Biochemist: The target is a cytochrome c domain-containing protein from Campylobacterota: MKRLLFLLPLLLCADEDFISHYEYGEMLYNQPRGVSCAECHGESGEGKVIVEFRDIHGKKVLRGPDIRKESLTSMINSVNSYHKIMPRYYLTDEEVKAIYDYLQKKNSEYLCESEEGNATK

The starting design is an 84-residue minibinder: SNKDYTHAIEHEMNIPKLEALKRLGRAWMLYDEKGLDDSRIEDLKLEAASIAYQMVDTRDPIEFARLHNRFISVMEEVERLINQ

Co-folded model of the target and the binder:
């Protein structure tokens, strides 16, 4: 009895039972009902070379930009606007917020270091 | 609304644009990997790049479909020649 009760707090500390808001944002980032955001922006939003090819002017590189410092408003506008290459998505503001929150949390150490560097000045 | 329908069409066109550029990139990678030096294949790959740029720049779905079909035809020949 006492050993079972003592172990109960450890089981409650294990985050095993629910899909979190973080995992929901991760799911949307990777499967936004279209081309995965990661395919162009990298696994963490850090930017990624999408393709290298050649044309008459030589070697060309198509790169998805780093989006880790994108504001929520800018991200909402970007996913809902026309672009020459990036697909226009049909994501709700709440879905984009979930993606945004995922990227913020996934990159928290990177973002925190940037803010602390600026704030000490 | 007609605005929403237009945006759906533009979304569907951008997926093939990305896939076209990736297909062209794979062909250049395979060409280089095989150590090929064939001016006909190079000319066709340059033609495919030109068509892909036109696909990227067009917003007319009828013209896009024509360019896409032409791109596919050129790339099938490129891939055939690389793999012969």
């Amino acid at each position: 009895m006492k050993r079972l009760l003592f172990l109960l707090p450890l089981l409650l500390c294990a985050d095993e039972d629910f899909i979190s808001h973080y995992e929901y944002g991760e799911m949307l980032y990777n499967q936004p009902r279209g081309v995965s955001c990661a395919e162009c922006h990298g696994e963490s939003g850090e930017g990624k070379v999408i393709v290298e090819f050649r044309d008459i002017h030589g070697k060309k590189v198509l790169r998805g930009p780093d989006i880790r410092k994108e504001s929520l408003t800018s991200m909402i506008n970007s996913v809902n606007s026309y672009h020459k290459i990036m697909p226009r998505y049909y994501l709700t503001d709440e879905e984009v917020k979930a993606i945004y929150d995922y990227l913020q949390k996934k990159n928290s150490e990177y973002l925190c270091e940037s803010e602390e560097g600026n704030a000490t000045k | 609304s007609n605005k929403d329908y237009t945006h759906a069409i533009e979304h569907e066109m951008n997926i093939p644009k990305l896939e076209a550029l990736k297909r062209l990139g794979r062909a250049w990678m395979l060409y280089d990997e095989k150590g090929l030096d064939d001016s006909r294949i190079e000319d066709l790959k340059l033609e495919a790049a030109s068509i892909a740029y036109q696909m990227v720049d067009t917003r007319d779905p009828i013209e896009f479909a024509r360019l896409h079909n032409r791109f596919i035809s050129v790339m099938e020949e490129v891939e055939r020649l690389i793999n012969q």

Where do they meet?

Structural biologist: Binder helix 1 follows the target loop from Tyr82 to Tyr90, then reaches a strand carrying target Phe53. Helix 2 lies against target Phe53, Asp55, Ile56, Lys84 and Ile85. These structures and all the binding outcomes are predictions, with no measurements behind them.

Biochemist: The opening round is D4H, in helix 1, where binder Asp4 only grazes target Tyr90. Does it strengthen or weaken the complex?

Structural biologist: Neither, by prediction. His4 finds no lasting contact, and binder His7 slips off target Tyr90. This edge of the interface seems to contribute little, so Asp4 stays.

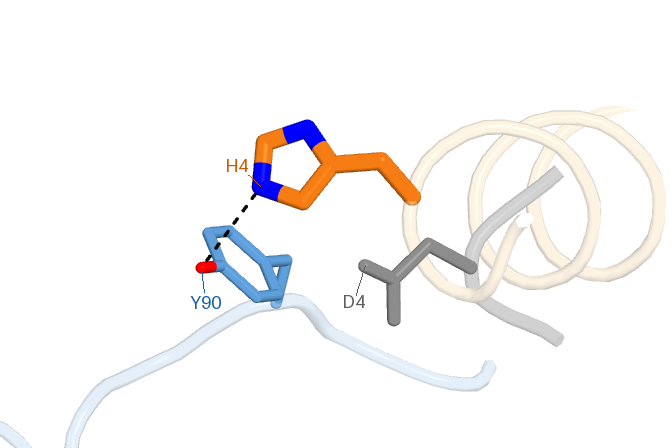
D4H near target Tyr90, with the old binder laid onto the new pose, the old side chain gray, the new one orange and target residues blue. Here and below, any dashes link polar atoms that lie close in one sampled model; the text counts only contacts that most of the models share.

Biochemist: Binder Lys45, in helix 2, has no stable contact with the target. Claim: K45M makes a better binder. Agree or disagree?

Structural biologist: Agree, it is predicted to bind better. Met45 doesn't engage the target either, so the contacts don't explain the gain. K45M enters the working design.

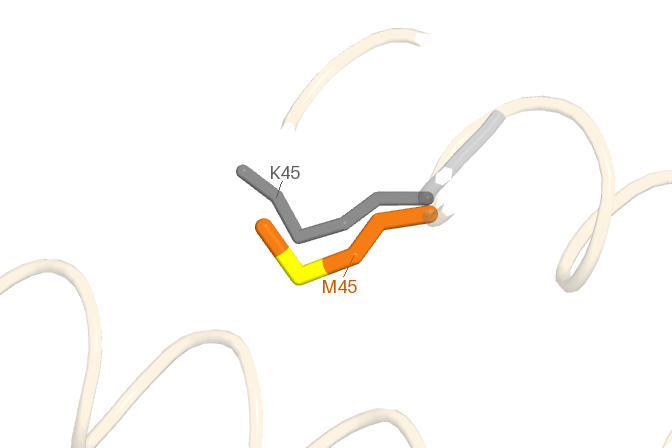
K45M, with no target residue close enough to draw.

Biochemist: Binder Trp28, in helix 1, rests against target Phe53 and Arg54. Gain, loss or no change from W28Y?

Structural biologist: No predicted change. Tyr28 keeps both partners and adds a hydrogen bond to the backbone of Arg54. Either aromatic ring apparently covers this strand adequately. Trp28 stays.

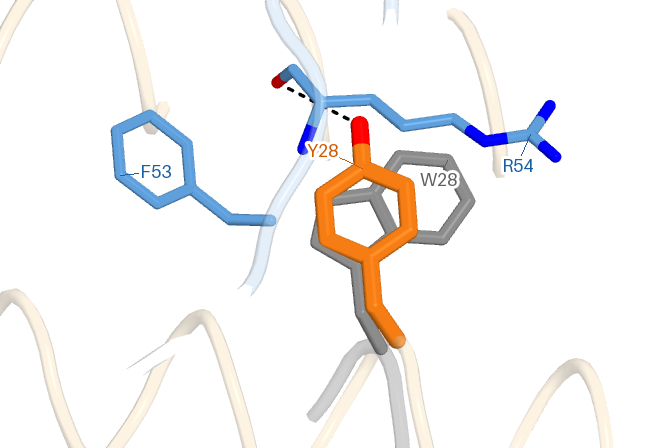
W28Y beside target Phe53 and Arg54.

Biochemist: Binder Leu46, in helix 2, leans on target Asp55. Does L46A outperform the working design?

Structural biologist: No, it is predicted to underperform. Ala46 loses that contact, probably because a methyl group is too short to span the gap. Leu46 is kept.

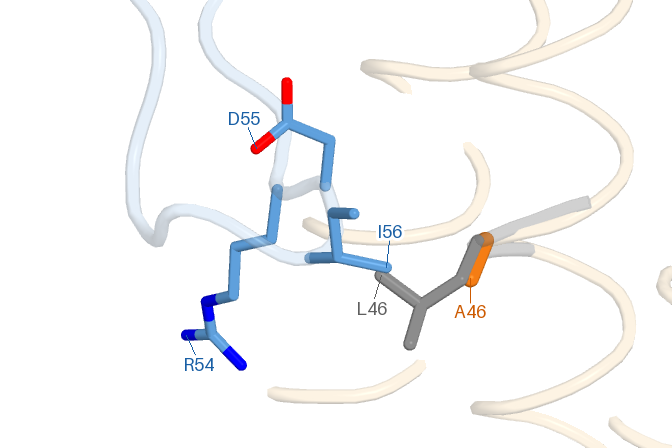
L46A near target Arg54, Asp55 and Ile56.

Biochemist: Arg59, in a binder loop, lies against target Tyr82. Does R59F reduce affinity?

Structural biologist: No, computed affinity stays about level. Phe59 still meets Tyr82, though binder Lys17 loses its hydrogen bond to the backbone of target Lys84. Position 59 doesn't seem to need a charge, but Arg59 remains.

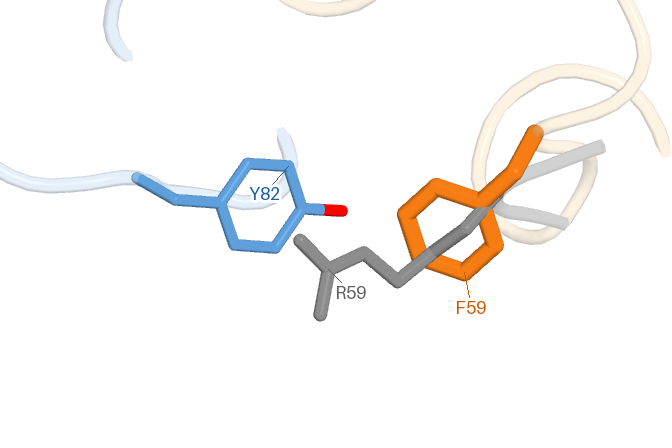
R59F beside target Tyr82.

Biochemist: In the working design, His11 of helix 1 touches target Arg88. Does H11R strengthen or weaken the complex?

Structural biologist: Strengthens it, in the model. Arg11 lies along target Arg88 and Tyr90 and hydrogen-bonds to the backbone of target Arg33. Its longer reach plausibly ties two target loops together. H11R is carried forward.

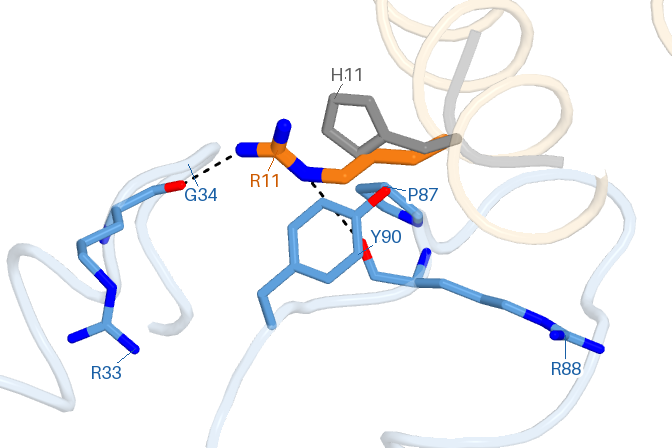
H11R among target Arg33, Gly34, Pro87, Arg88 and Tyr90.

Biochemist: Asp38 sits in a binder loop with no regular target partner. Claim: D38S improves on the working design. Agree or disagree?

Structural biologist: Disagree; predicted binding is about equal. Ser38 has no partner either, which may explain the indifference, although binder Arg11 stops touching target Arg88. Asp38 stays.

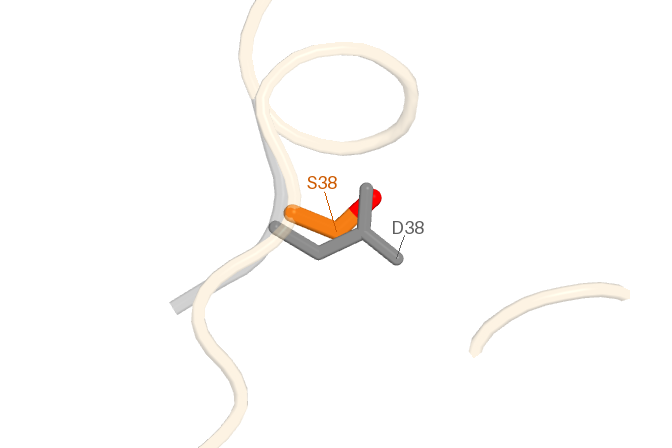
D38S, with no target residue near enough to show.

Biochemist: Binder Leu21, in helix 1, presses against target Phe53. Gain, loss or no change from L21K?

Structural biologist: A large predicted loss. The variant cannot be placed reliably on the target, so its contacts are unknown. The likely problem is burying a charge in a hydrophobic patch, where lysine would shed water without compensation. Leu21 is retained.

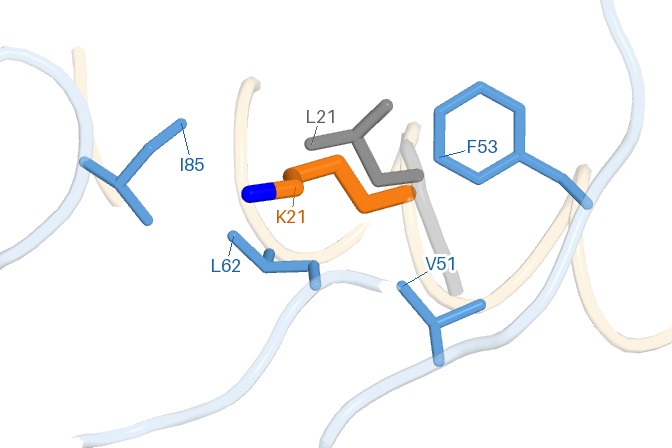
L21K laid onto the earlier design's pose, with target Val51, Phe53, Leu62 and Ile85.

Biochemist: Binder Ile15, also in helix 1, touches target Val35 and Pro87. Does I15L outperform the working design?

Structural biologist: No, its modelled binding is weaker. Leu15 keeps Pro87 but loses Val35. Binder Leu18 picks up target Ile85, while binder Asn14 loses its packing against target Met86 and Pro87. Moving the side chain's branch point seems to disturb the neighboring fit, so Ile15 stays.

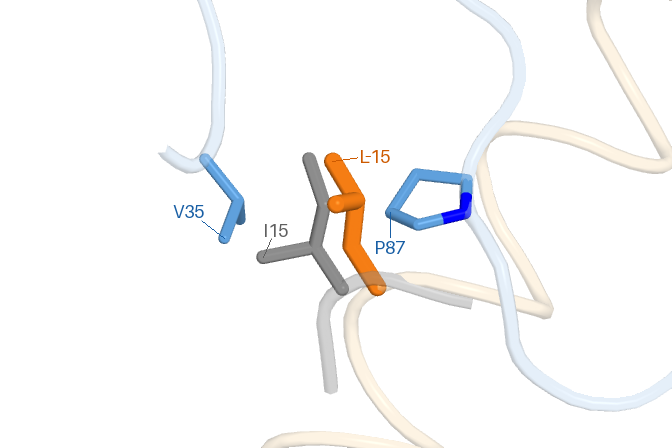
I15L beside target Val35 and Pro87.

Biochemist: Back to binder Arg11, which bonds to the backbone of target Arg33 and touches target Arg88 and Tyr90. Does R11Y reduce affinity?

Structural biologist: No, it is expected to leave it about as is. Tyr11 instead contacts target Gly34 and Pro87 and hydrogen-bonds to the backbone of target Val35. Reaching that loop's backbone, as both residues do, may matter more than charge. Arg11 is kept.

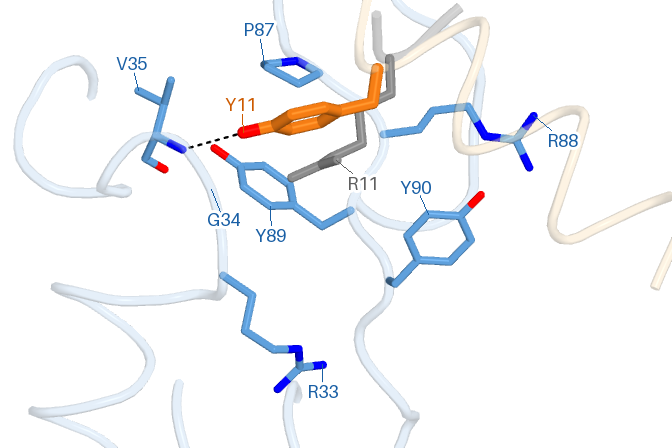
R11Y among target Arg33, Gly34, Val35, Pro87, Arg88 and Tyr90.

Biochemist: Binder Lys17, in helix 1, hydrogen-bonds to the backbone of target Lys84. Does K17F strengthen or weaken the complex?

Structural biologist: Weakens it, by prediction. Phe17 touches target Ile85 but cannot make the bond. Binder His7 and Arg11 also lose packing against target Arg88, as does binder Asn14 against Ile85. Since R59F loses the same bond without evident cost, the wider disturbance may be to blame. Lys17 stays.

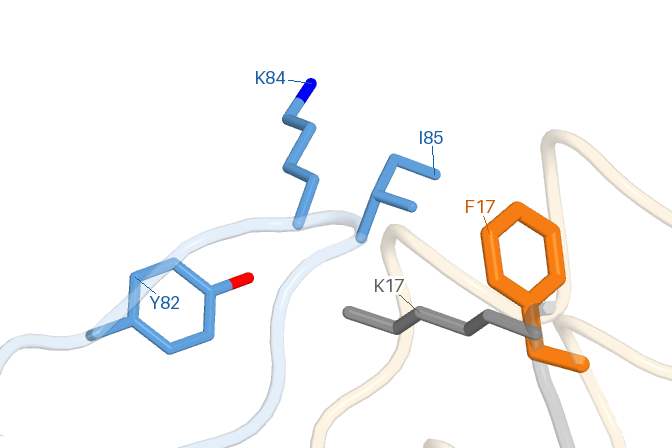
K17F near target Tyr82, Lys84 and Ile85.

Biochemist: Binder Pro16, within helix 1, makes no sustained target contact. Claim: P16Q binds better than the working design. Agree or disagree?

Structural biologist: Agree, computed binding improves. Gln16 makes none either, but binder Ala49 now meets target Phe53, and binder Arg59 comes near the like-charged target Arg88. Proline lacks the amide hydrogen a helix uses, so replacing it may let this helix settle better. The swap is adopted.

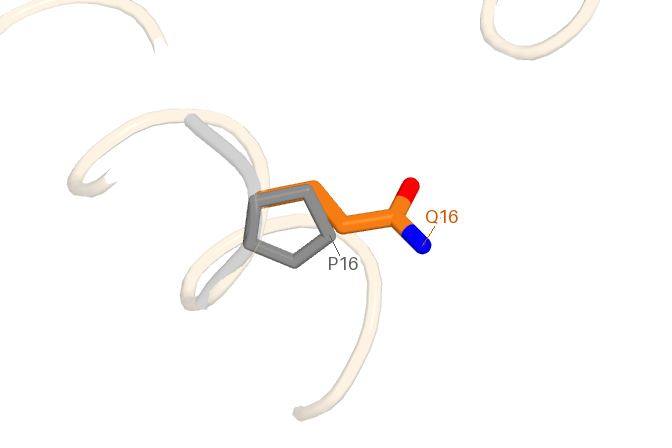
P16Q, with no target residue within drawing range.

Biochemist: Binder Asn14, in helix 1, hydrogen-bonds to the backbone of target His83, Ile85 and Met86, and nestles against Ile85 through Pro87. Gain, loss or no change from N14R?

Structural biologist: A large loss in the model. Arg14 touches target Tyr82 and Pro87, but those backbone bonds vanish. Binder Glu10, Arg11 and Ile15 also lose target Tyr82, Arg33 and Pro87, respectively. Asparagine's compact amide can both donate and accept hydrogen bonds, and arginine is probably too long to substitute. Asn14 remains.

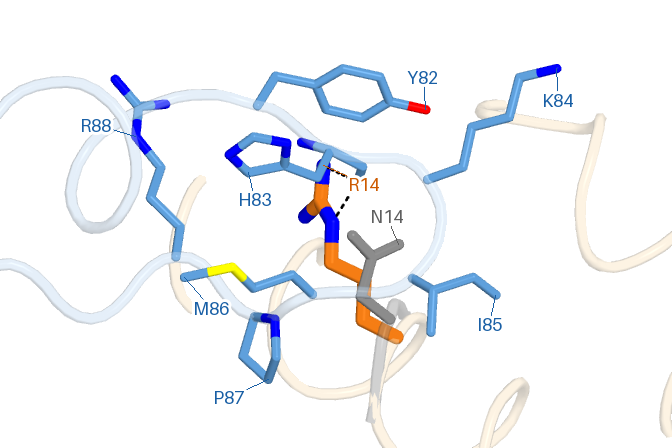
N14R against the target loop from Tyr82 to Arg88.

Biochemist: Binder Val56, in helix 2, contacts target Lys84 and Ile85. Does V56I outperform the working design?

Structural biologist: No, they are predicted to perform alike. Ile56 keeps both partners, while binder Ala49 leaves target Phe53. The extra carbon apparently fits without adding much, so Val56 stays.

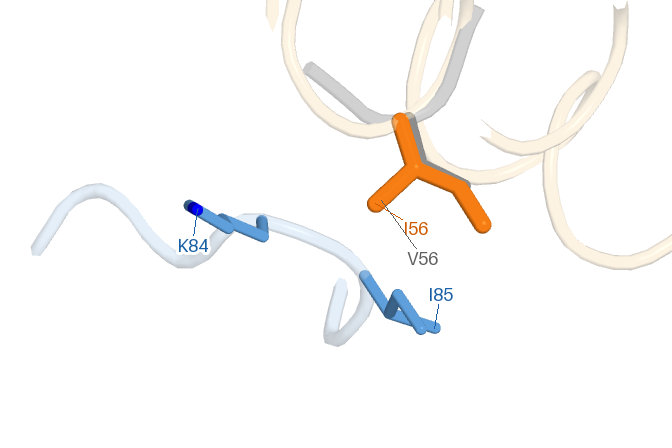
V56I beside target Lys84 and Ile85.

Biochemist: Binder Tyr53, in helix 2, sits against target Phe53 and Asp55 and hydrogen-bonds to the latter. Does Y53L reduce affinity?

Structural biologist: No, predicted affinity holds. Leu53 keeps the packing without the bond, and binder Trp28 gains a bond to the backbone of target Arg54. Nonpolar coverage may be what counts, or the new bond may compensate. Tyr53 is kept.

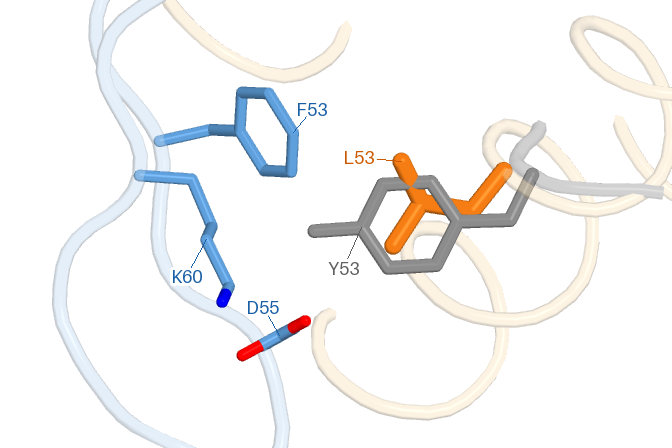
Y53L near target Phe53, Asp55 and Lys60.

Biochemist: Binder Leu24, in helix 1, also touches target Phe53. Does L24M strengthen or weaken the complex?

Structural biologist: Neither, as modelled. Met24 meets the same ring, though binder Ala49 loses it. One hydrophobic side chain seems to stand in for the other, and Leu24 stays.

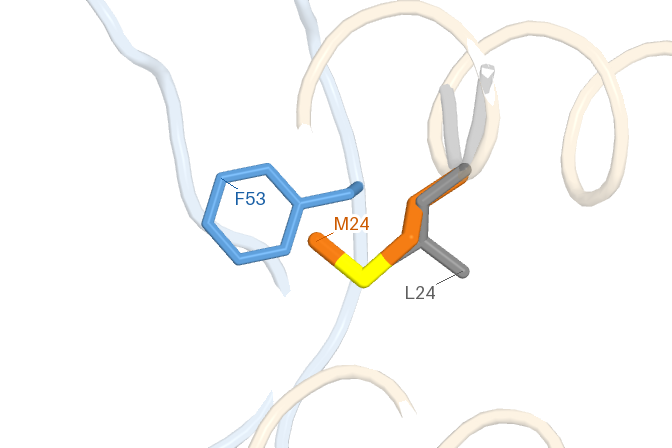
L24M beside target Phe53.

Biochemist: Which design comes out best overall?

Structural biologist: H11R+P16Q+K45M, predicted to bind far better than the start, with a confidently modelled interface: SNKDYTHAIEREMNIQKLEALKRLGRAWMLYDEKGLDDSRIEDLMLEAASIAYQMVDTRDPIEFARLHNRFISVMEEVERLINQ

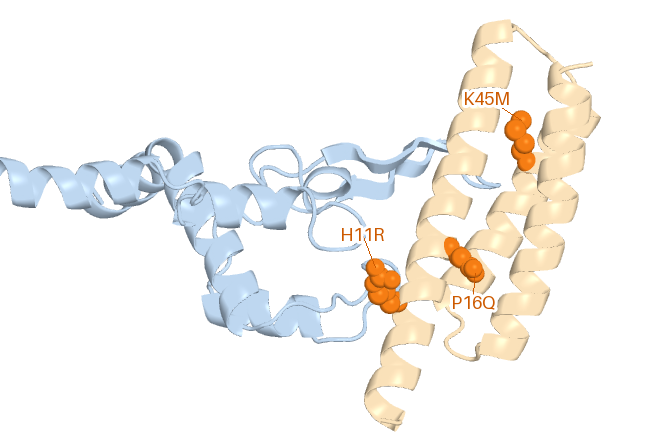
The whole final complex, with the target pale blue, the binder pale orange and the side chains of H11R+P16Q+K45M as orange spheres.

Biochemist: So what does this target want from a binder?

Structural biologist: The predictions favor polar side chains that reach the backbone of its loops: a compact Asn14 for target His83 through Met86, Lys17 beside target Lys84, and a long hydrogen-bond donor at binder position 11, either arginine or tyrosine.

They also favor nonpolar cover for target Phe53, supplied by binder Leu21, leucine or methionine at 24, an aromatic at 28, and tyrosine or leucine at 53. Binder Ile15 suits target Pro87, and binder Leu46 supplies bulk against target Asp55. Outside the contacts, they prefer glutamine to proline at binder position 16 and, for unclear reasons, methionine to lysine at 45.

On the binder, they argue against lysine's charge at 21, arginine's length at 14, phenylalanine at 17, leucine's branching at 15 and trimming 46 to alanine.